A nanobody against a response regulator from Leptospiraceae

The target is a response regulator from Leptospiraceae, and the sequence shown may be one domain of it: MKKVLIVDDNDRYANNLKSYFDQKKISSDRAYDAKQGLEYFSKNNDYDMIVSDVTMETQTSGLWMMRKIYKSGYKGLMVIASTGFDVWGVMPFSSYFLTWFCGLHWMIPKVPLKQGMVEWVPTILSKGKSNPF
The binder is a nanobody, numbered sequentially along the chain, and its starting sequence is the first reference: QVQLQESGGGLVQAGGSLRLSCAASGNIFSANNVGWYRQAPGKERELVAGIAPDGDLYYADSVKGRFTISRDNAKNTVYLQMNSLKPEDTAVYYCAVLNLAGPDLGPGAFYWGQGTQVTVSS

Folding the sequences together gives this model.
């Protein structure tokens, strides 16, 4: 994995993600909202992974950005950072909708991420894996 | 939380048809991912059909070509037309919503109704 697009308007989450990828020697670009995320993606088709927050300009702008990228034929890893995925009992069922809707491979829980810990939660597309590497 | 009520289940012979309905207490289907899950005895609940706000459709391979999901926003109702039914389609069918309007997909973003039994006899 060589290059990641981080899309998040919150510096704490984005900086913690950047530090995590820097320690793995992975380059990252940062977009501050969904519009900028689409601009980065349209100019650079070499991202191995896209990590996006859900709520930026709107409550769900991250999901709609990822859907547009997914429908364009993007084959890299699609990742969401959210507080809604800290509940293990709900994730297996919601992952069907999110995988279908935006091709989601991984989820990153935001509560550990706020403290600098990146946890990788697989969807059905990454079943049986513990991390994307 | 919006209430979902499934109906239209029952007993049908193999090769037959059923139409399931899901009514909501409000107009929530046009803005959200909506679908039908099913759970056979001893099996995990699985998504069999879905419709997104943009009209995109999902069908599990096991039902593709036999099942049709549709939405009537004026009636706040989602349908599952099930044709060419097989004994392996026997399950409780649940109408389900993933609420795309909530921030960060918080608690309660995903929910389903009470379910309706479909039994397909050979």
């Amino acid at each position: 994995m060589k290059k990641v697009l981080i899309v998040d308007d919150n510096d704490r989450y984005a900086n913690n993600l950047k530090s995590y990828f820097d320690q793995k020697k992975i380059s990252s670009d940062r977009a501050y909202d969904a519009k900028q995320g689409l601009e980065y993606f349209s100019k650079n088709n070499d991202y191995d992974m896209i990590v996006s927050d859900v709520t930026m300009e709107t409550q769900t702008s991250g999901l709609w950005m990822m859907r547009k990228i997914y429908k364009s034929g993007y084959k890299g890893l699609m990742v969401i950072a959210s507080t809604g995925f800290d509940v293990w009992g709900v994730m297996p069922f919601s992952s069907y909708f999110l995988t279908w809707f935006c091709g989601l491979h991984w989820m990153i829980p935001k509560v550990p991420l706020k403290q600098g810990m990146v946890e990788w939660v697989p969807t059905i597309l990454s079943k049986g894996k513990s991390n994307p590497f | 939380q919006v209430q979902l009520q499934e109906s239209g289940g029952g007993l049908v012979q193999a090769g037959g048809s059923l139409r399931l309905s899901c009514a909501a207490s409000g107009n929530i289907f046009s803005a959200n991912n909506v679908g039908w899950y099913r759970q056979a005895p001893g099996k995990e609940r699985e998504l069999v059909a879905g419709i997104a706000p943009d009209g995109d459709l999902y069908y599990a391979d096991s039902v593709k070509g036999r099942f049709t999901i549709s939405r009537d926003n004026a009636k706040n109702t989602v349908y599952l037309q099930m044709n060419s039914l097989k004994p392996e389609d026997t399950a409780v069918y649940y109408c389900a919503v993933l609420n795309l309007a909530g921030p960060d997909l918080g608690p309660g973003a995903f929910y389903w109704g009470q379910g309706t039994q479909v039994t397909v006899s050979s």
Every structure and every effect on binding below is a reasonable guess from a structure prediction model; none of it is measured.

Problem: The first mutant is D54K+F110V. In the reference, the binder's D54, in CDR2, forms a salt bridge with the target's R67, while F110, in CDR3, rests against the target's V90, F93, S94 and F97. Categorise the mutant by predicted effect: affinity-enhancing, affinity-reducing or affinity-neutral.

Solution: Affinity-reducing, by a large predicted margin, so the reference stays. The model finds no reliable pose, so no new contacts can be read. A likely factor is that K54 places a positive charge where R67 is already positive.

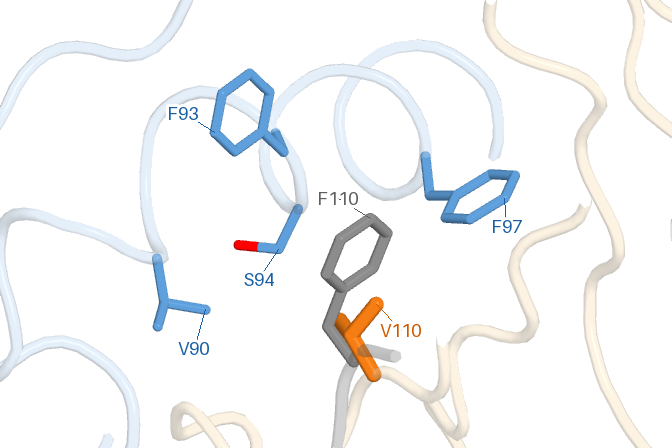
The F110V replacement laid onto the earlier design's pose, old side chain gray and new one orange, with the target's V90, F93, S94 and F97 in blue. Each close-up shows one of several predicted models, with close polar atoms joined by dashes; a bond that most other predictions lack is treated as absent in the text.

Problem: Next comes N33K+D56W. N33, in CDR1, lies against the target's F97, W100 and F101; D56, in CDR2, forms salt bridges with the target's R67 and K71. I would appreciate knowing whether this mutant is predicted to improve or spoil binding.

Solution: It is predicted to spoil it badly, and the reference is unchanged. Again the pose is unreliable. D56W removes a negative charge facing two positive residues, which probably contributes.

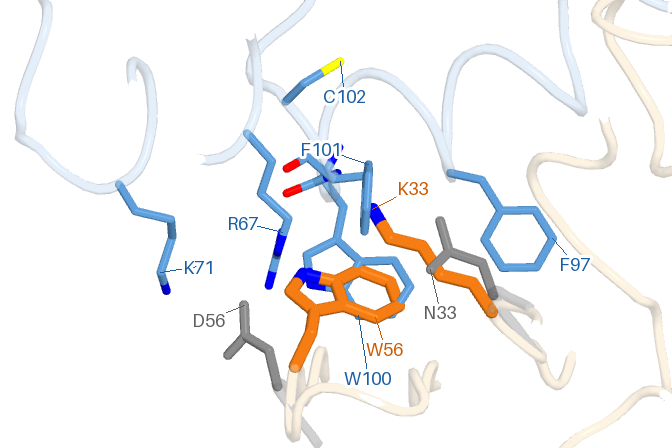
N33K and D56W laid onto the earlier design's pose, with the target's R67, K71, F97, W100 and F101 among the residues drawn.

Problem: Now take two CDR3 leucines, in L98Y+L100F. L98 touches the target's F97 and L98, and L100 touches the target's F101. Does the mutant reduce predicted binding?

Solution: Yes, the model expects a large reduction, and the reference stands. It offers no trustworthy pose. Both new side chains are bulkier rings, perhaps too large for the space the leucines fill.

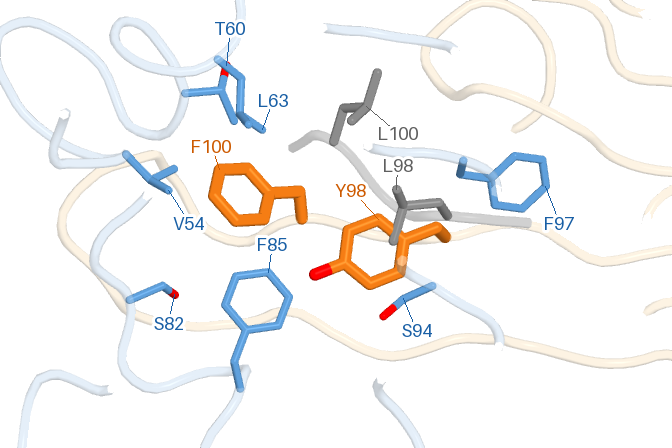
L98Y and L100F laid onto the earlier design's pose, with target residues including T60, L63, F85 and F97.

Problem: Consider Y58D+G106F+F110R. Y58, in CDR2, lies on the target's W100. G106, in CDR3, makes only slight contact with the target's G84, and F110 sits among V90, F93, S94 and F97. Is the mutant predicted to be affinity-enhancing, affinity-reducing or affinity-neutral?

Solution: Affinity-reducing, with a large predicted loss; the reference is kept. The new contacts cannot be resolved. F110R puts a charge among mostly nonpolar target residues, a plausible part of the cost.

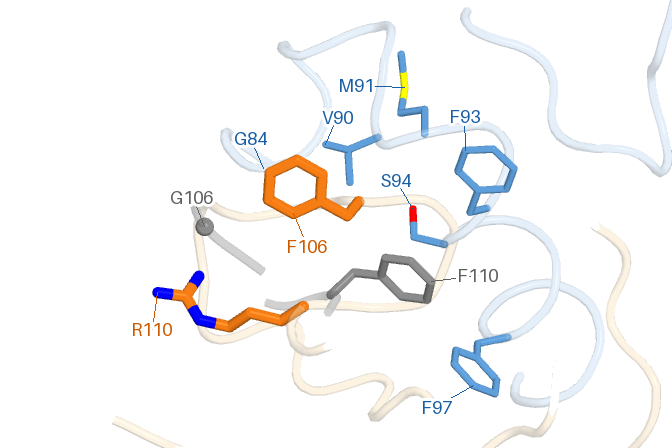
G106F and F110R laid onto the earlier design's pose, with target residues including G84, V90, F93 and F97.

Problem: The mutant G50F+L105Y joins CDR2 and CDR3. G50 only grazes the target's W100, whereas L105 nestles against the target's L63, F85 and L98. Is it predicted to improve or spoil binding?

Solution: It is predicted to spoil it, though less drastically than a collapse, and the reference remains. The modelled pose shifts: F50 gains the target's F97 and W100, but Y105 has no steady partner. Losing the nonpolar contacts of L105 probably outweighs the gain.

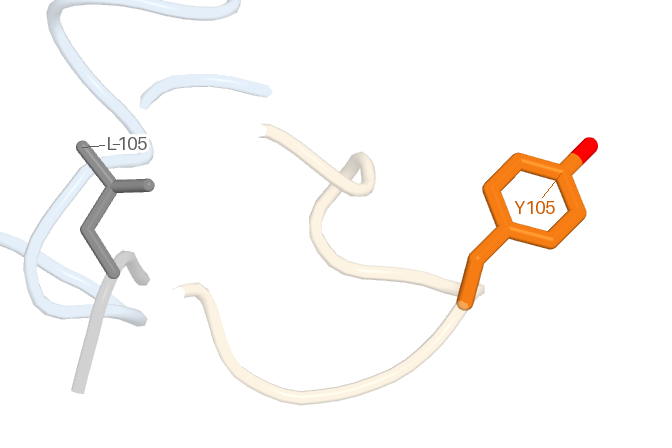
L105Y, with the old binder laid onto the new pose; no target residue is close enough to be drawn.

Problem: Next is G35V+I51F+D56E. G35, in CDR1, lightly meets the target's F97; I51, in CDR2, lightly meets W100; D56 bridges to R67 and K71. Does this mutant reduce predicted binding?

Solution: Yes, by a large predicted amount, so the reference holds. No dependable pose emerges. D56E keeps the negative charge, so lost charge does not explain the result, and the contacts do not say which replacement is to blame.

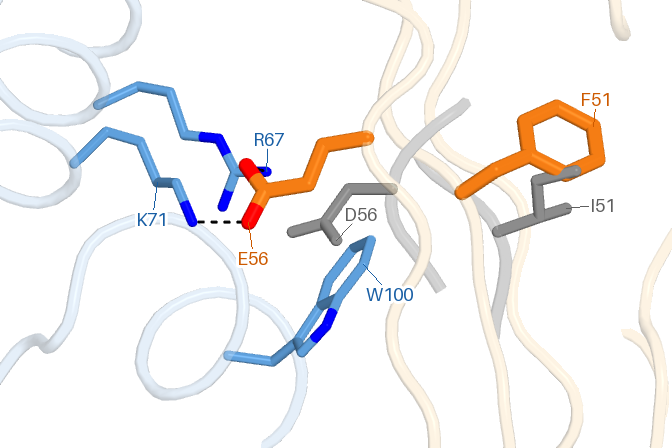
D56E and I51F, with the target's R67, K71 and W100.

Problem: In A52G+D54N, both replacements are in CDR2. A52 touches the target's W100 and F101, and D54 bridges to R67. Categorise the predicted effect: enhancing, reducing or neutral.

Solution: Affinity-reducing, and strongly so by prediction; the reference does not change. The interface cannot be read with confidence. Asparagine is close to aspartate in size but uncharged, so the lost salt bridge is a reasonable suspect.

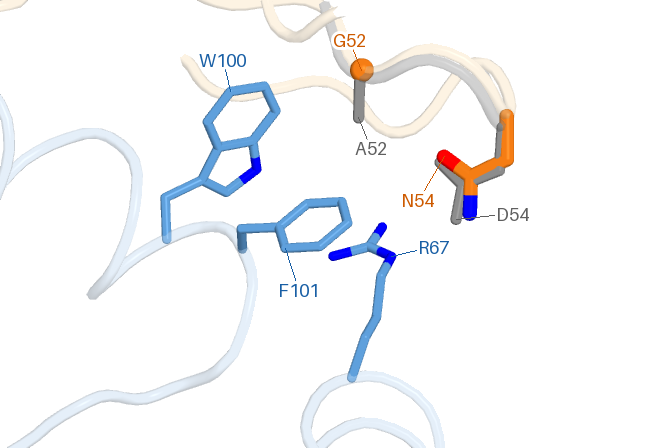
A52G and D54N laid onto the earlier design's pose, with the target's R67, W100 and F101.

Problem: D54 changes again in D54Y+G106S. As before, D54 pairs with the target's R67 and G106 has slight contact with G84. Would you expect the model to see binding improved or spoiled?

Solution: Spoiled, by a wide predicted margin, and the reference stays in place. The new pose is too uncertain to interpret. Tyrosine has no negative charge to offer R67, which may matter here.

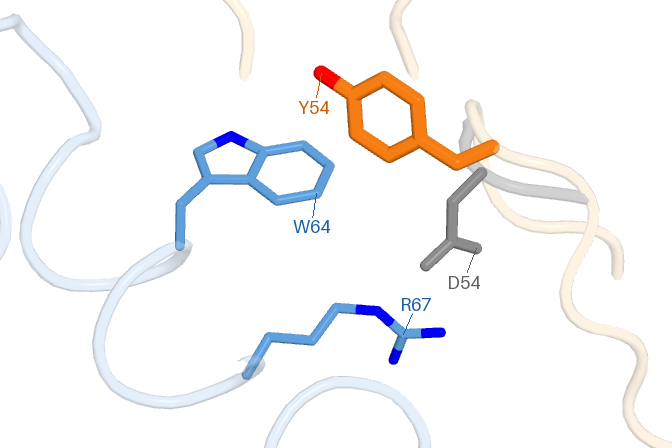
D54Y laid onto the earlier design's pose, with the target's W64 and R67.

Problem: Try N33L+P103R+A109G. N33 lies against the target's F97, W100 and F101; P103, in CDR3, brushes T55 and Q59; A109, also in CDR3, has no steady target contact. Does the mutant reduce predicted binding?

Solution: No, it is predicted to increase it, and this mutant becomes the reference. L33 keeps all three aromatic neighbours, R103 gains a backbone hydrogen bond to T83, and G109 still touches nothing. D104 loses its backbone bonds to T55 and S82. Nonpolar leucine probably suits the aromatic patch better than asparagine, though three replacements arrive together.

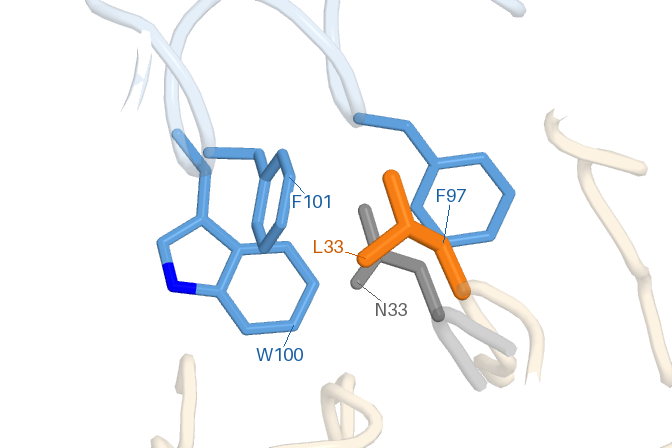
N33L, with the target's F97, W100 and F101.

Problem: From the new reference comes L33Y+L100V. L33 touches the target's F97, W100 and F101, and L100 now touches T60 and L63. Is the mutant affinity-enhancing, affinity-reducing or affinity-neutral by prediction?

Solution: Affinity-reducing, with a large predicted drop; the reference is retained. Y33 loses F101, and V100 only skims T60. D56 gains a salt bridge with K71, but A96 loses its contact with F97. Valine's smaller size may explain the weaker contact at 100.

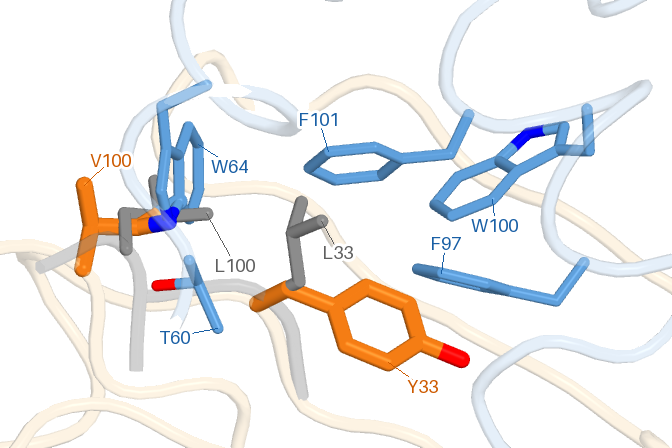
L33Y and L100V, with the old binder laid onto the new pose and the target's T60, W64, F97, W100 and F101.

Problem: Next is D56I+V97S. D56 now bridges to the target's R67 alone, and V97, in CDR3, lightly touches F97. Is predicted binding improved or spoiled?

Solution: Spoiled, plainly but not drastically in the prediction, so the reference persists. I56 has only faint contact with R67 and W100, while S97 touches F97 as lightly as before. Isoleucine cannot replace the lost charge pairing, a likely reason.

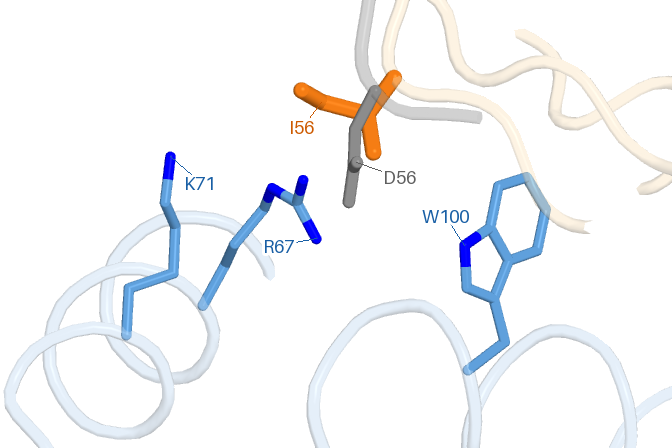
D56I, with the target's R67, K71 and W100.

Problem: Consider G50D+A101V+L105I. G50 grazes the target's W100; A101, in CDR3, lightly meets T55, Q59 and T60; L105 touches S82 and F85 and shares a backbone-to-backbone hydrogen bond with T83. Does the mutant reduce predicted binding?

Solution: Yes, and the predicted reduction is large; the reference is untouched. No pose is clear enough to show new contacts. G50D brings a charge near aromatic W100, one possible cause among three replacements.

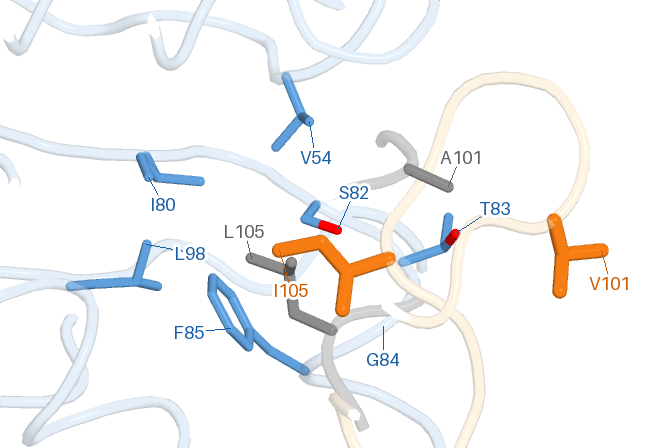
L105I and A101V, with target residues including V54, S82, T83, F85 and L98.

Problem: The mutant I28T+G102Q pairs a CDR1 residue without steady target contact, I28, with a CDR3 residue, G102, that lightly touches the target's V54, T55 and Q59. Categorise its predicted effect: enhancing, reducing or neutral.

Solution: Affinity-enhancing, by prediction, and it becomes the reference. T28 still touches nothing; Q102 lightly meets T55, Q59 and T60. Elsewhere L100 gains W64, R103 a backbone hydrogen bond to T55, and D104 a hydrogen bond to T83. Polar glutamine may suit these polar neighbours.

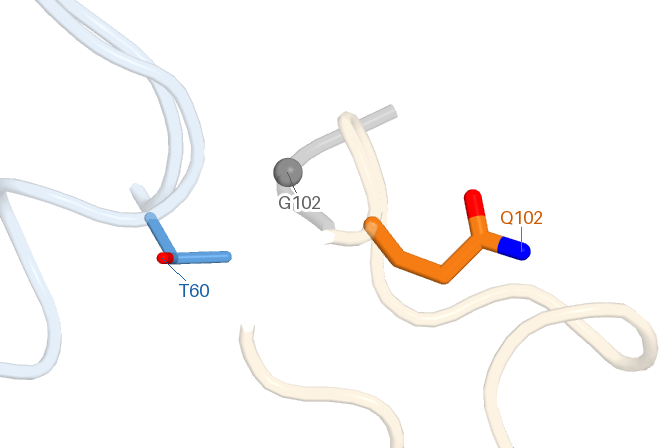
G102Q, with the old binder laid onto the new pose and the target's T60.

Problem: Now R103P+G109A restores two starting residues. R103 touches the target's T55 and forms a backbone hydrogen bond to it; G109 has no steady contact. Is the mutant predicted to improve or spoil binding?

Solution: It is predicted to improve it, and it takes over as the reference. P103 rests on Q59, and A109 remains without contact. D104 gains backbone hydrogen bonds to T55 and S82, and its side chain bonds to the backbone of T83. These added polar contacts may help, but neither replacement can be credited alone.

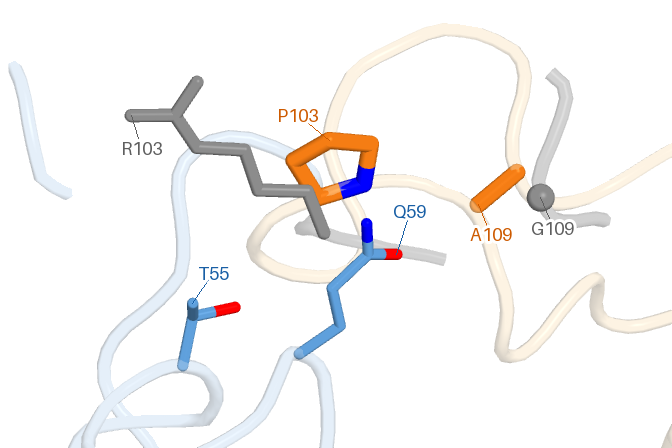
R103P and G109A, with the target's T55 and Q59.

Problem: Return to two familiar positions with Y58D+F110L. Y58 lies on the target's W100, and F110 on V90, F93, S94 and F97. Does the mutant reduce predicted binding?

Solution: Yes, a plain predicted reduction, so the reference stays. D58 still meets W100, but L110 keeps only F93 and F97. D56 gains a salt bridge with K71. Leucine is smaller than phenylalanine and has no ring, which probably costs contact.

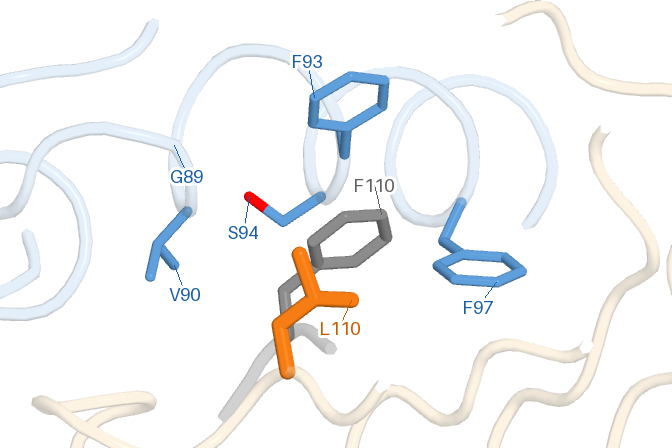
F110L, with the target's G89, V90, F93, S94 and F97.

Problem: Y58K+F110I changes the same pair, with the same starting contacts. Is it affinity-enhancing, affinity-reducing or affinity-neutral by prediction?

Solution: Affinity-reducing, plainly, and the reference is kept. K58 still touches W100, while I110 keeps F93 and F97 but loses V90 and S94. D104 also loses its salt bridge with K110. As with leucine, a smaller side chain without a ring probably fills the site less well.

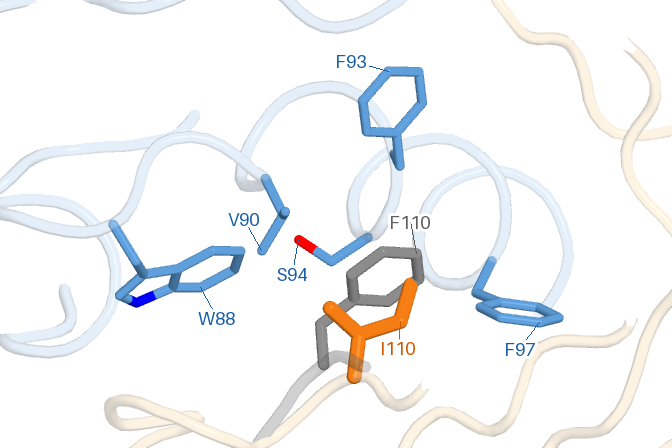
F110I, with the target's W88, V90, F93, S94 and F97.

The overall best is therefore the R103P+G109A mutant, predicted to bind far better than the start. It differs from the start only by I28T, N33L and G102Q: QVQLQESGGGLVQAGGSLRLSCAASGNTFSANLVGWYRQAPGKERELVAGIAPDGDLYYADSVKGRFTISRDNAKNTVYLQMNSLKPEDTAVYYCAVLNLAQPDLGPGAFYWGQGTQVTVSS

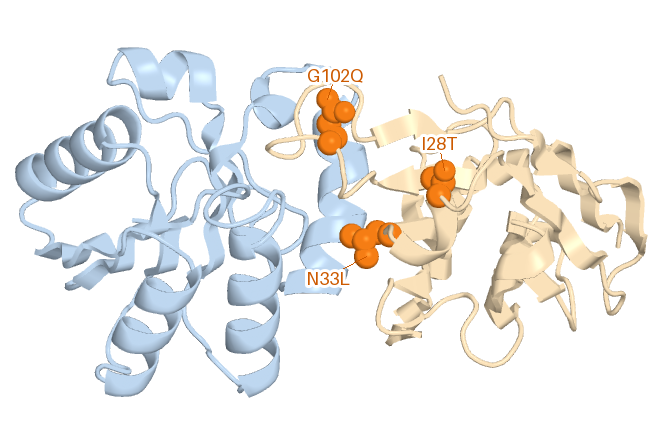
The whole final complex, target pale blue and binder pale orange, with the side chains that differ from the start as orange spheres.

What does this target want from a binder? The predictions favor a nonpolar face against its aromatic patch. Position 33 sits by F97, W100 and F101, and leucine looks best there: mutants with lysine or tyrosine fare far worse, though always alongside other changes. Position 110 favors phenylalanine, since valine, arginine, leucine and isoleucine all come with losses. Leucine is also favored at 98, 100 and 105, and tyrosine at 58, again from combined changes.

Beside that patch, the target's R67 calls for negative charge. Aspartate is favored at 54 and 56; every mutant that changes either is predicted to bind worse, even the one with glutamate at 56. In CDR3, D104 is never changed, but its polar contacts with T55, S82, T83 and K110 make it worth keeping. Glutamine at 102 appears in a favorable pair, so its own share is unknown, as is that of threonine at 28.

Avoid, then, positive or neutral side chains at 54, charge at 110, and large or charged ones at 50. Position 103 is less clear, since arginine and proline each arrive in an improved mutant.